Fitting a helical minibinder to a surface of rings and charges

A surface that mixes greasy and polar groups sets a binder a double problem. Covering hydrophobic side chains pays, but any polar group buried along with them gives up water and needs a new partner. Our target, a pyridoxamine 5'-phosphate oxidase family protein from an unclassified Streptomyces, offers such a site, with aromatic rings, leucines and charged residues spread over helices, strands and loops.

The target: MDQHAIDTELADAAELLDAASSGHLAYTAKDGTPRVVLVGIYWTGEQFVISTAASAPKVAALQAHPTVALAVDAGGTPDQARALSVRGRVDVRIVDGVVEEYLAAARKSMDAEAAAQFEQNCRDLYDRMARIAITPTWARYYDFGAGRVPKFLQDLAERGGQ

The starting binder, 65 residues long: SFLDFLAEEIIKDLKSAIKKVKNGEFKRYKKKIYEILKNRDNLSEEVKYAFVREGQQMLEDFEDE

Predicted complex (target, then binder):
């Protein structure tokens, strides 16, 4: 999938990505078998960032098998359902303390007092974390709402396009 | 509450897992999550849920250790 097509899909997913604090990561374990895990995610505008304990087994697995898939979704009803499927490549960086994107993702679902409490507990918990950055190599955005079309098609139809 | 029920189940599993963990750093993280969940009454529901999720993930990672 070329970069322009990837960028278009991710731009269409902007509202989903602004709201989302978690997603499902599919990766290959060290034994060669698949795993899928629910993880906190943060979209930087260029990469999806996930974070875990630096010594977690998934870190070594991701370094050995750095190609992954990611699913993000929202909406409980068919009229409001949105989904994004991503395939990507992982870069792992070990950081001292807490990954800042981890805290940023959590703040999407927490008020200021709860977020401060979460942050303090995370900083007490983690001596170091793995920052796992996923660069998309393929993306597909889905809008399952009834009668809805991408904005550019709606704009064309409203102008009486042929 | 259902969240407190889940926290108690995770606490039981963490207690067992801590005895078996080989990696010292990973063991410390499990102990710290265990303590956070044991002392969860002072946490907001959102923070409590976040650390229930952390505990679940720590247990899943343990199965691959």
């Amino acid at each position: 999938m070329d970069q322009h097509a990837i960028d278009t899909e991710l731009a269409d997913a902007a509202e989903l990505l602004d709201a989302a604090s978690s997603g499902h990561l599919a990766y290959t374990a060290k034994d060669g078998t698949p795993r899928v895990v629910l993880v906190g995610i943060y979209w930087t505008g260029e990469q999806f960032v996930i974070s875990t304990a630096a010594s977690a087994p998934k870190v070594a697995a991701l370094q050995a098998h750095p190609t992954v898939a990611l699913a993000v979704d929202a909406g409980g009803t068919p009229d409001q359902a949105r989904a994004l499927s991503v395939r990507g490549r992982v870069d792992v960086r070990i950081v001292d303390g807490v990954v800042e994107e981890y805290l940023a993702a959590a703040r999407k679902s927490m008020d200021a007092e709860a977020a401060a409490q979460f942050e303090q507990n995370c900083r007490d918990l983690y001596d170091r974390m793995a920052r796992i950055a996923i660069t998309p190599t393929w993306a597909r955005y889905y809008d399952f709402g009834a009668g809805r079309v991408p904005k550019f098609l709606q704009d064309l139809a409203e102008r009486g396009g042929q | 509450s259902f969240l407190d029920f889940l926290a108690e189940e995770i606490i039981k599993d963490l207690k067992s897992a801590i005895k078996k963990v080989k990696n010292g750093e990973f063991k410390r993280y499990k102990k710290k999550i265990y303590e956070i969940l044991k002392n969860r009454d002072n946490l907001s529901e959102e923070v409590k849920y976040a650390f229930v999720r952390e505990g679940q993930q720590m247990l899943e990672d343990f199965e691959d250790e």

Nothing here was made or tested in a lab, so every structure and binding effect is a prediction. Each design applies swaps to the parent, the best binder so far. Swaps are always in the binder, and the target's residues are marked as such.

What does Q57V+M58F do? In helix 3, Q57 hydrogen-bonds to the backbone of target L38, and M58 rests against target Y126.

Prediction: The design binds far worse, and no reliable placement emerges. Valine cannot make that side-chain hydrogen bond, though the rigid phenylalanine could also be responsible.

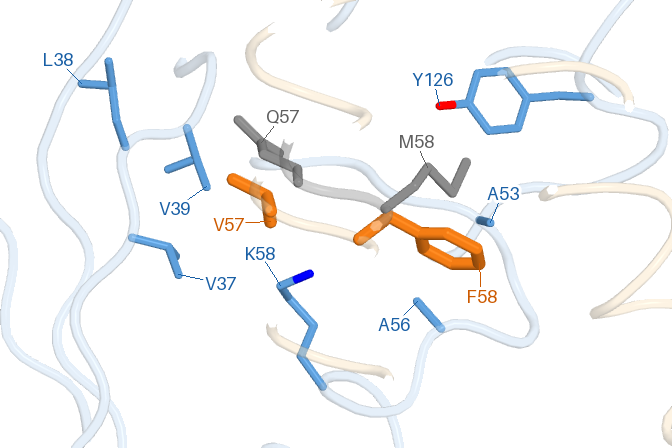
Q57V and M58F near target L38 and Y126, with old side chains gray, new ones orange and target residues blue. In every panel, a dashed line is a polar contact in that particular model; the description keeps to bonds found in a majority of the models.

How does I33M+L43S+V47F+E54F fare? I33 touches target L125, L43 touches target Q117, and V47 nestles among target M110, A114, Q117 and F118. E54 hydrogen-bonds to target Y102 and Y126.

Prediction: Binding is much worse, with the complex left uncertain. Crowding at 47 and lost hydrogen bonding at 54 are plausible causes.

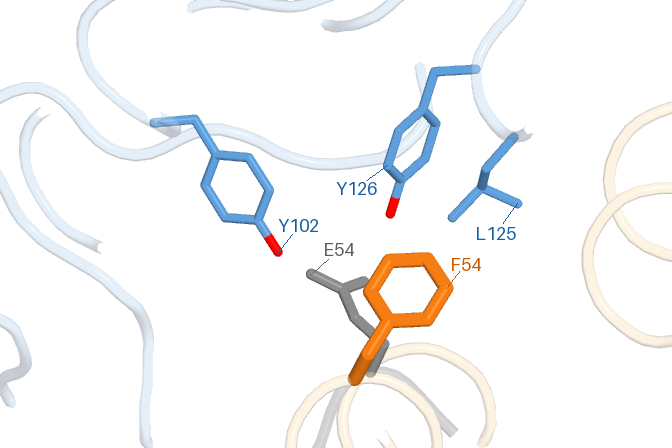
E54F laid onto the parent's pose, beside target Y102, L125 and Y126.

What about N42K+Q57N? N42, in helix 2, bonds through its backbone to target Q117, while Q57 reaches the backbone of target L38.

Prediction: This one binds better and becomes the parent. Both hydrogen bonds survive, and new contacts join I36 and F51 to target L125, and E46 to target M110. The shorter amide may let the helices settle closer, but neither swap is isolated.

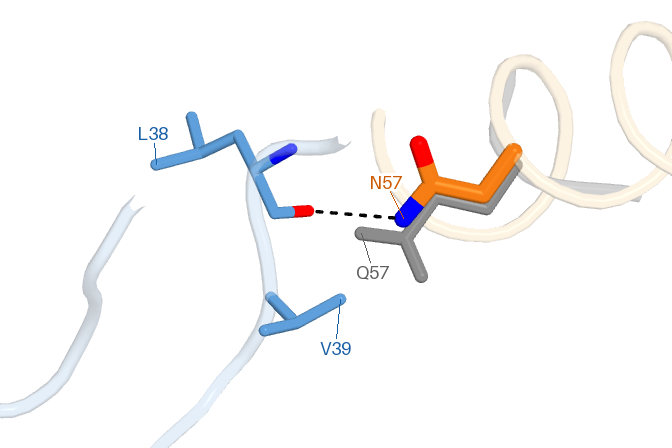
Q57N beside target L38 and V39.

How does the interface take R53Y+D64E? R53 lies against target L38, and D64 forms a salt bridge with target R35.

Prediction: It binds worse. Y53 still meets target L38, but E64 finds no lasting partner, and the bridge from R28 to target D127 also goes. The lost ion pairs may explain the drop.

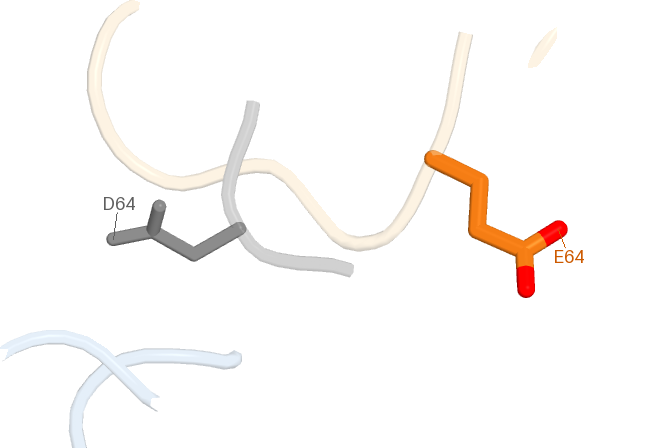
D64E, with the old binder laid onto the new pose and no target residue close enough to draw.

What follows from L43H+E54Y? The loop residue L43 leans on target Q117, and E54 hydrogen-bonds to target Y126.

Prediction: Far worse binding. Y54 keeps that bond and lies against target Y102 and Y126, but H43 only grazes the surface. K42 loses its bond to target Q117 and I36 leaves target L125, suggesting that this end of the interface loosens.

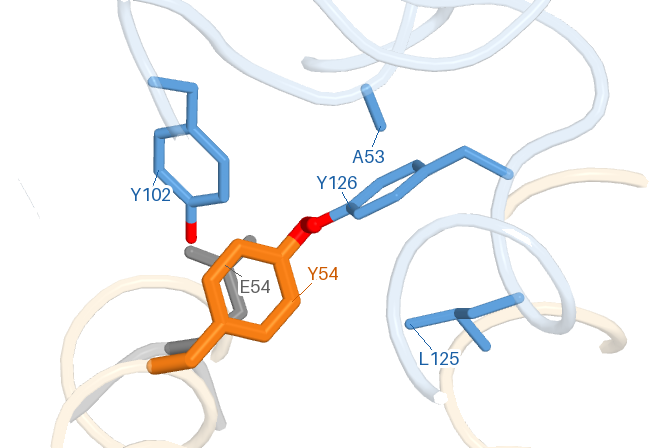
E54Y among target A53, Y102, L125 and Y126.

Where does Y29W+D61Y lead? Y29, in helix 2, contacts target A53, L125 and Y126 and hydrogen-bonds to the backbone of target R128. D61 touches target A56 and P57 and holds target K58 by a salt bridge and a hydrogen bond.

Prediction: Binding becomes much worse. W29 keeps only its contacts with target L125 and Y126, and Y61 hardly reaches the surface. The larger rings apparently cannot replace the lost polar links.

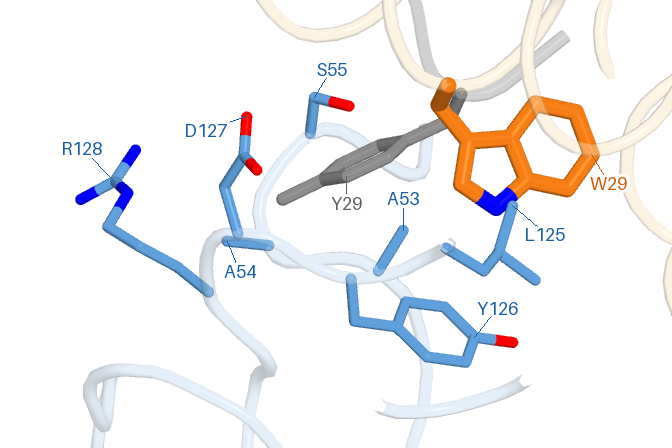
Y29W near target A53, L125, Y126 and R128.

What comes of N23D+E46Q+V47T+N57H? N23 brushes target S55, and E46 touches target M110 near the like charge of target D111. V47 sits in its patch around target F118, and N57 bonds to the backbone of target L38.

Prediction: The result binds far worse. Yet H57 keeps its bond, and D23, Q46 and T47 all gain hydrogen bonds, so the contacts offer no clear explanation. Placing threonine's hydroxyl in a largely greasy patch may be costly.

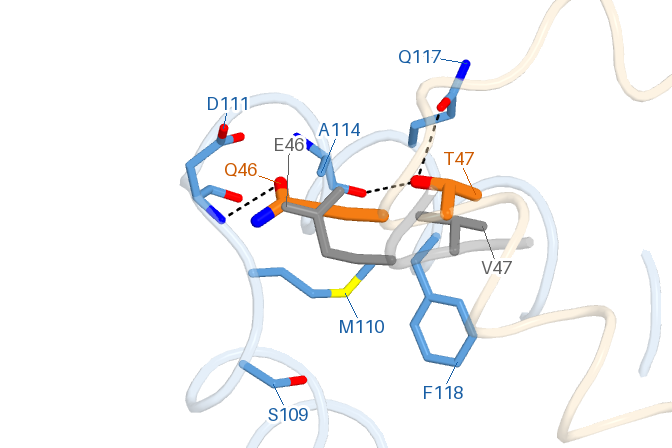
V47T and E46Q by target M110, D111, A114, Q117 and F118.

What happens with S44N+F62A? The backbone of S44, in the loop, bonds to target Q117, while F62 has no persistent target contact.

Prediction: Binding is better, and both swaps carry forward. N44 keeps the bond and adds contact with target A114, while A62 stays clear. That added contact may help, but the credit is uncertain, and Y29 actually loses its bond to target R128.

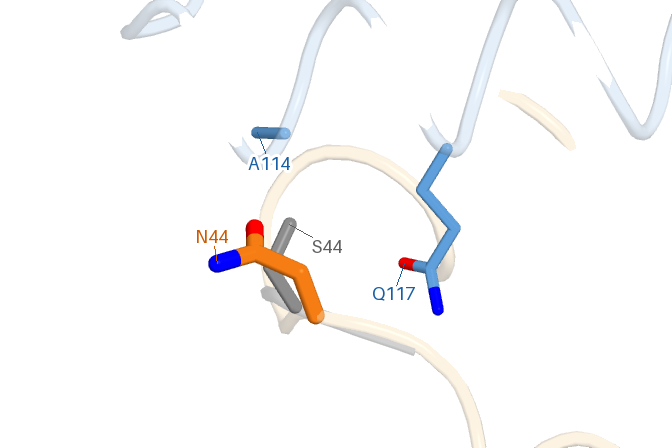
S44N beside target A114 and Q117.

And E25I+I36L+L43R+D61P? E25 touches target S55 and pairs with target R128, I36 meets target L125, L43 meets target Q117, and D61 holds target K58.

Prediction: It binds far worse, without a trustworthy docked structure. Both acids needed for those salt bridges are gone, and proline probably disturbs helix 3.

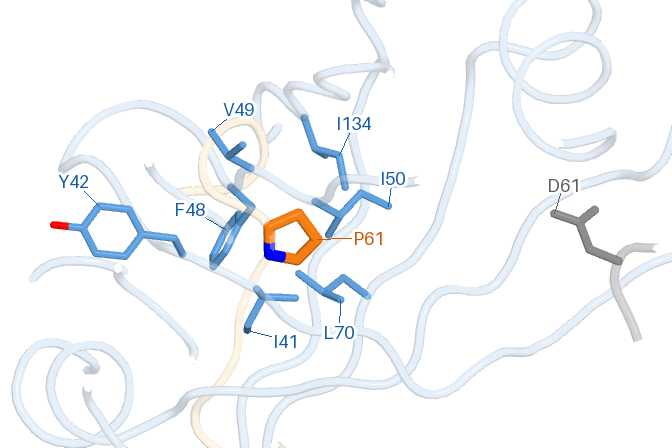
D61P laid onto the parent's pose, with target I41, Y42, F48, V49, I50, L70 and I134.

What is the effect of E54H+E60K? E54 bonds to target Y126, and E60 has no regular partner on the target.

Prediction: Worse binding. H54 bonds to target Y102 and Y126 and touches target F118, while K60 stays free. F26 and D61 lose hydrogen bonds to target S55 and K58, so a ring at 54 may nudge the binder out of position.

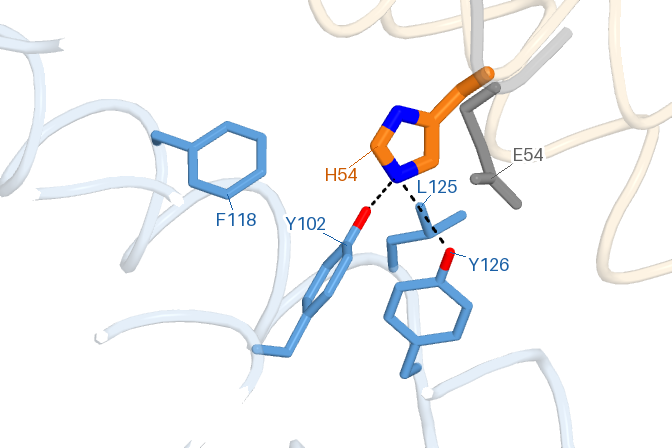
E54H among target Y102, F118, L125 and Y126.

How does R53E+E65L compare? R53 rests on target L38, and the terminal E65 just skims target P57.

Prediction: This design binds much worse. E53 still touches target L38 and L65 now sits against target P57, so the contacts do not account for it. The charge reversal at 53 is one possibility.

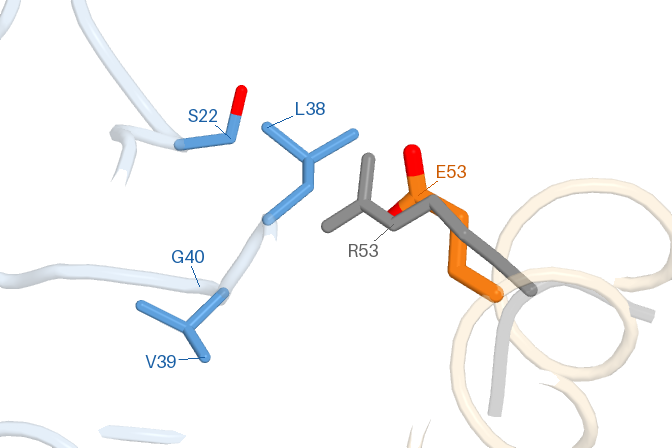
R53E near target S22, L38, V39 and G40.

What does F51T+R53S bring? F51 spans target F118, N121, C122 and L125, while R53 covers target L38.

Prediction: Binding is far worse. T51 loses steady contact, S53 scarcely reaches target L38, and K32, I36 and L43 also lose interactions. Despite gains further along helix 3, the small side chains probably leave too much hydrophobic surface uncovered.

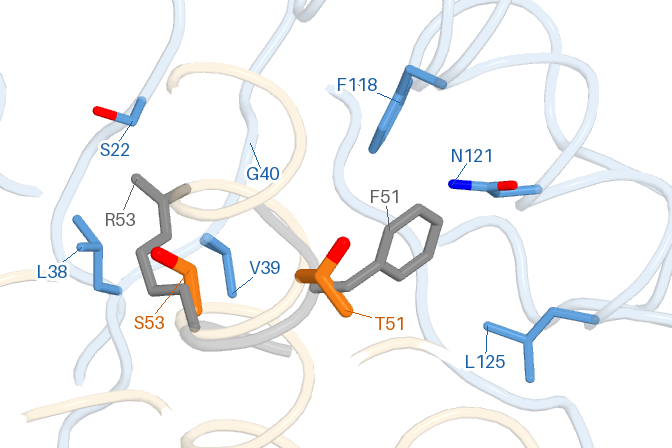
F51T and R53S with target L38, F118, N121 and L125.

What about K42R+N44F? Both old residues bond to target Q117 through their backbones, and N44 also touches target A114.

Prediction: The pair binds much worse, and its position on the target is unresolved. Backbone bonds depend on local shape, which a bulky phenylalanine in the loop might distort.

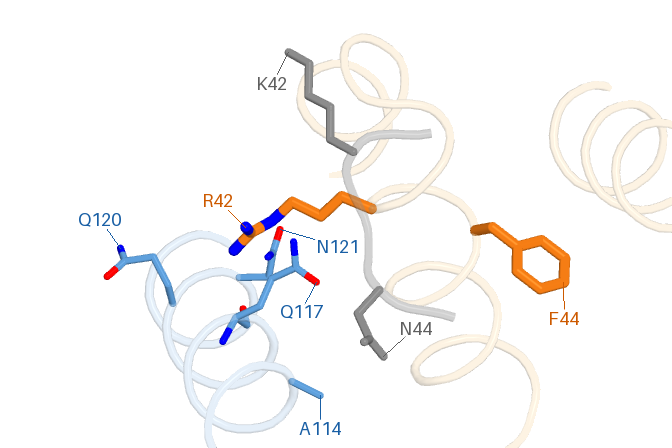
K42R and N44F laid onto the parent's pose, near target A114, Q117, Q120 and N121.

How does V21A+N23D+I33L+E46Q fare? The loop residues V21 and N23 make no steady target contact, I33 touches target L125, and E46 touches target M110.

Prediction: It binds better and takes over as the parent. A21 and D23 remain uninvolved, L33 keeps its contact, and Q46 lightly brushes target S109 and M110. The contacts reveal no obvious gain, though leucine suits helices and Q46 removes a charge near target D111. N23D and E46Q also appeared in an earlier losing design, which points suspicion there toward V47T or N57H.

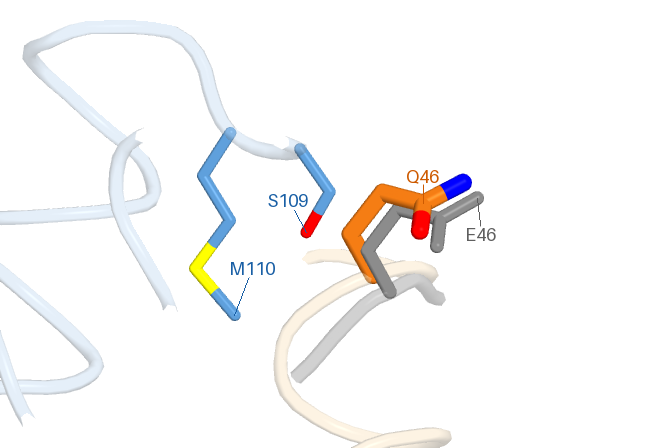
E46Q beside target S109 and M110.

What happens with Y29F+L43Q? In this parent, Y29 contacts target A53, L125, Y126 and D127 and bonds to the backbones of target D127 and R128. L43 lies on target Q117.

Prediction: Binding turns far worse. F29 retains only target L125, Q43 merely grazes target N121, and E25 loses its bridge to target R128. The tyrosine hydroxyl probably anchors this region, although L43Q may share the blame.

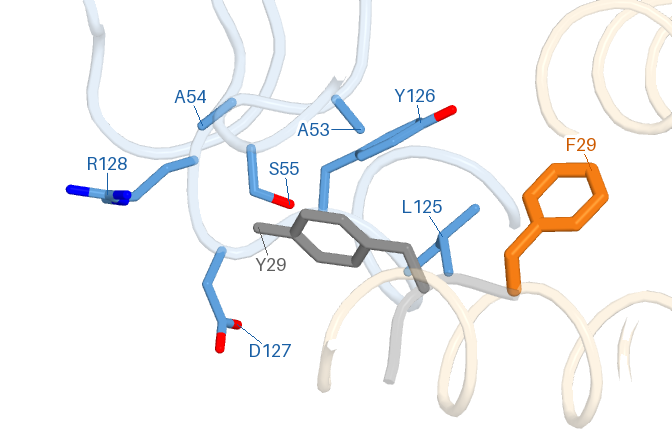
Y29F near target A53, L125, Y126, D127 and R128.

What does R28Y+Y29K+I36A+F51R do? R28 pairs with target D127, Y29 bonds to the backbone there, I36 meets target L125, and F51 covers target F118, N121 and C122.

Prediction: It binds far worse, with no dependable arrangement of the complex. Trading interface rings for charges while removing a salt bridge probably takes away too much at once.

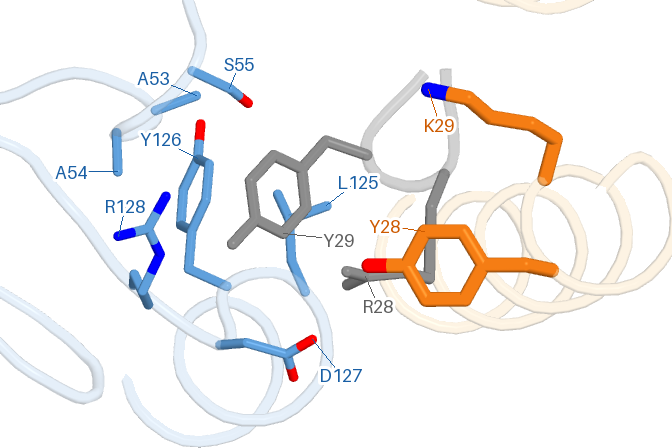
Y29K and R28Y laid onto the parent's pose, near target L125, Y126, D127 and R128.

The best design overall carries N42K+Q57N, S44N+F62A and V21A+N23D+I33L+E46Q. It is predicted to bind far better than the start, with a confidently modelled interface.

Its sequence: SFLDFLAEEIIKDLKSAIKKAKDGEFKRYKKKLYEILKNRDKLNEQVKYAFVREGQNMLEDAEDE

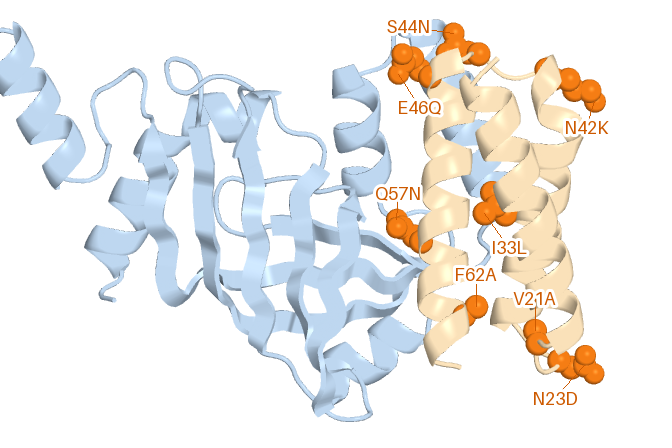
The final complex, with the target pale blue, the binder pale orange and side chains that differ from the start as orange spheres.

So what does this target want? Because swaps came in groups, each preference is an inference. The predictions favor a hydrophobic center, with V47, A50 and F51 over target F118, L33 and I36 on target L125, and M58 on target Y126. F26 covers the target loop around A56, and leucine at 43 and the long arginine at 53 rest on target Q117 and L38.

Around that center they favor well-placed polar groups: tyrosine at 29 for the target backbone at D127 and R128, glutamate at 54 for target Y102 and Y126, and a short amide at 57 for the backbone of target L38. The backbones of 42 and 44 hold target Q117. Binder acids E25, D61 and D64 pair with target R128, K58 and R35, while binder R28 and K32 pair with target D127.

The predictions discourage rings at 54, shrinking 51 or 53, a polar or bulky residue at 47, replacing Y29 or L43, and giving up the salt bridges. Extra contacts alone are no sign of better predicted binding, and the improved designs all leave the main anchors in place.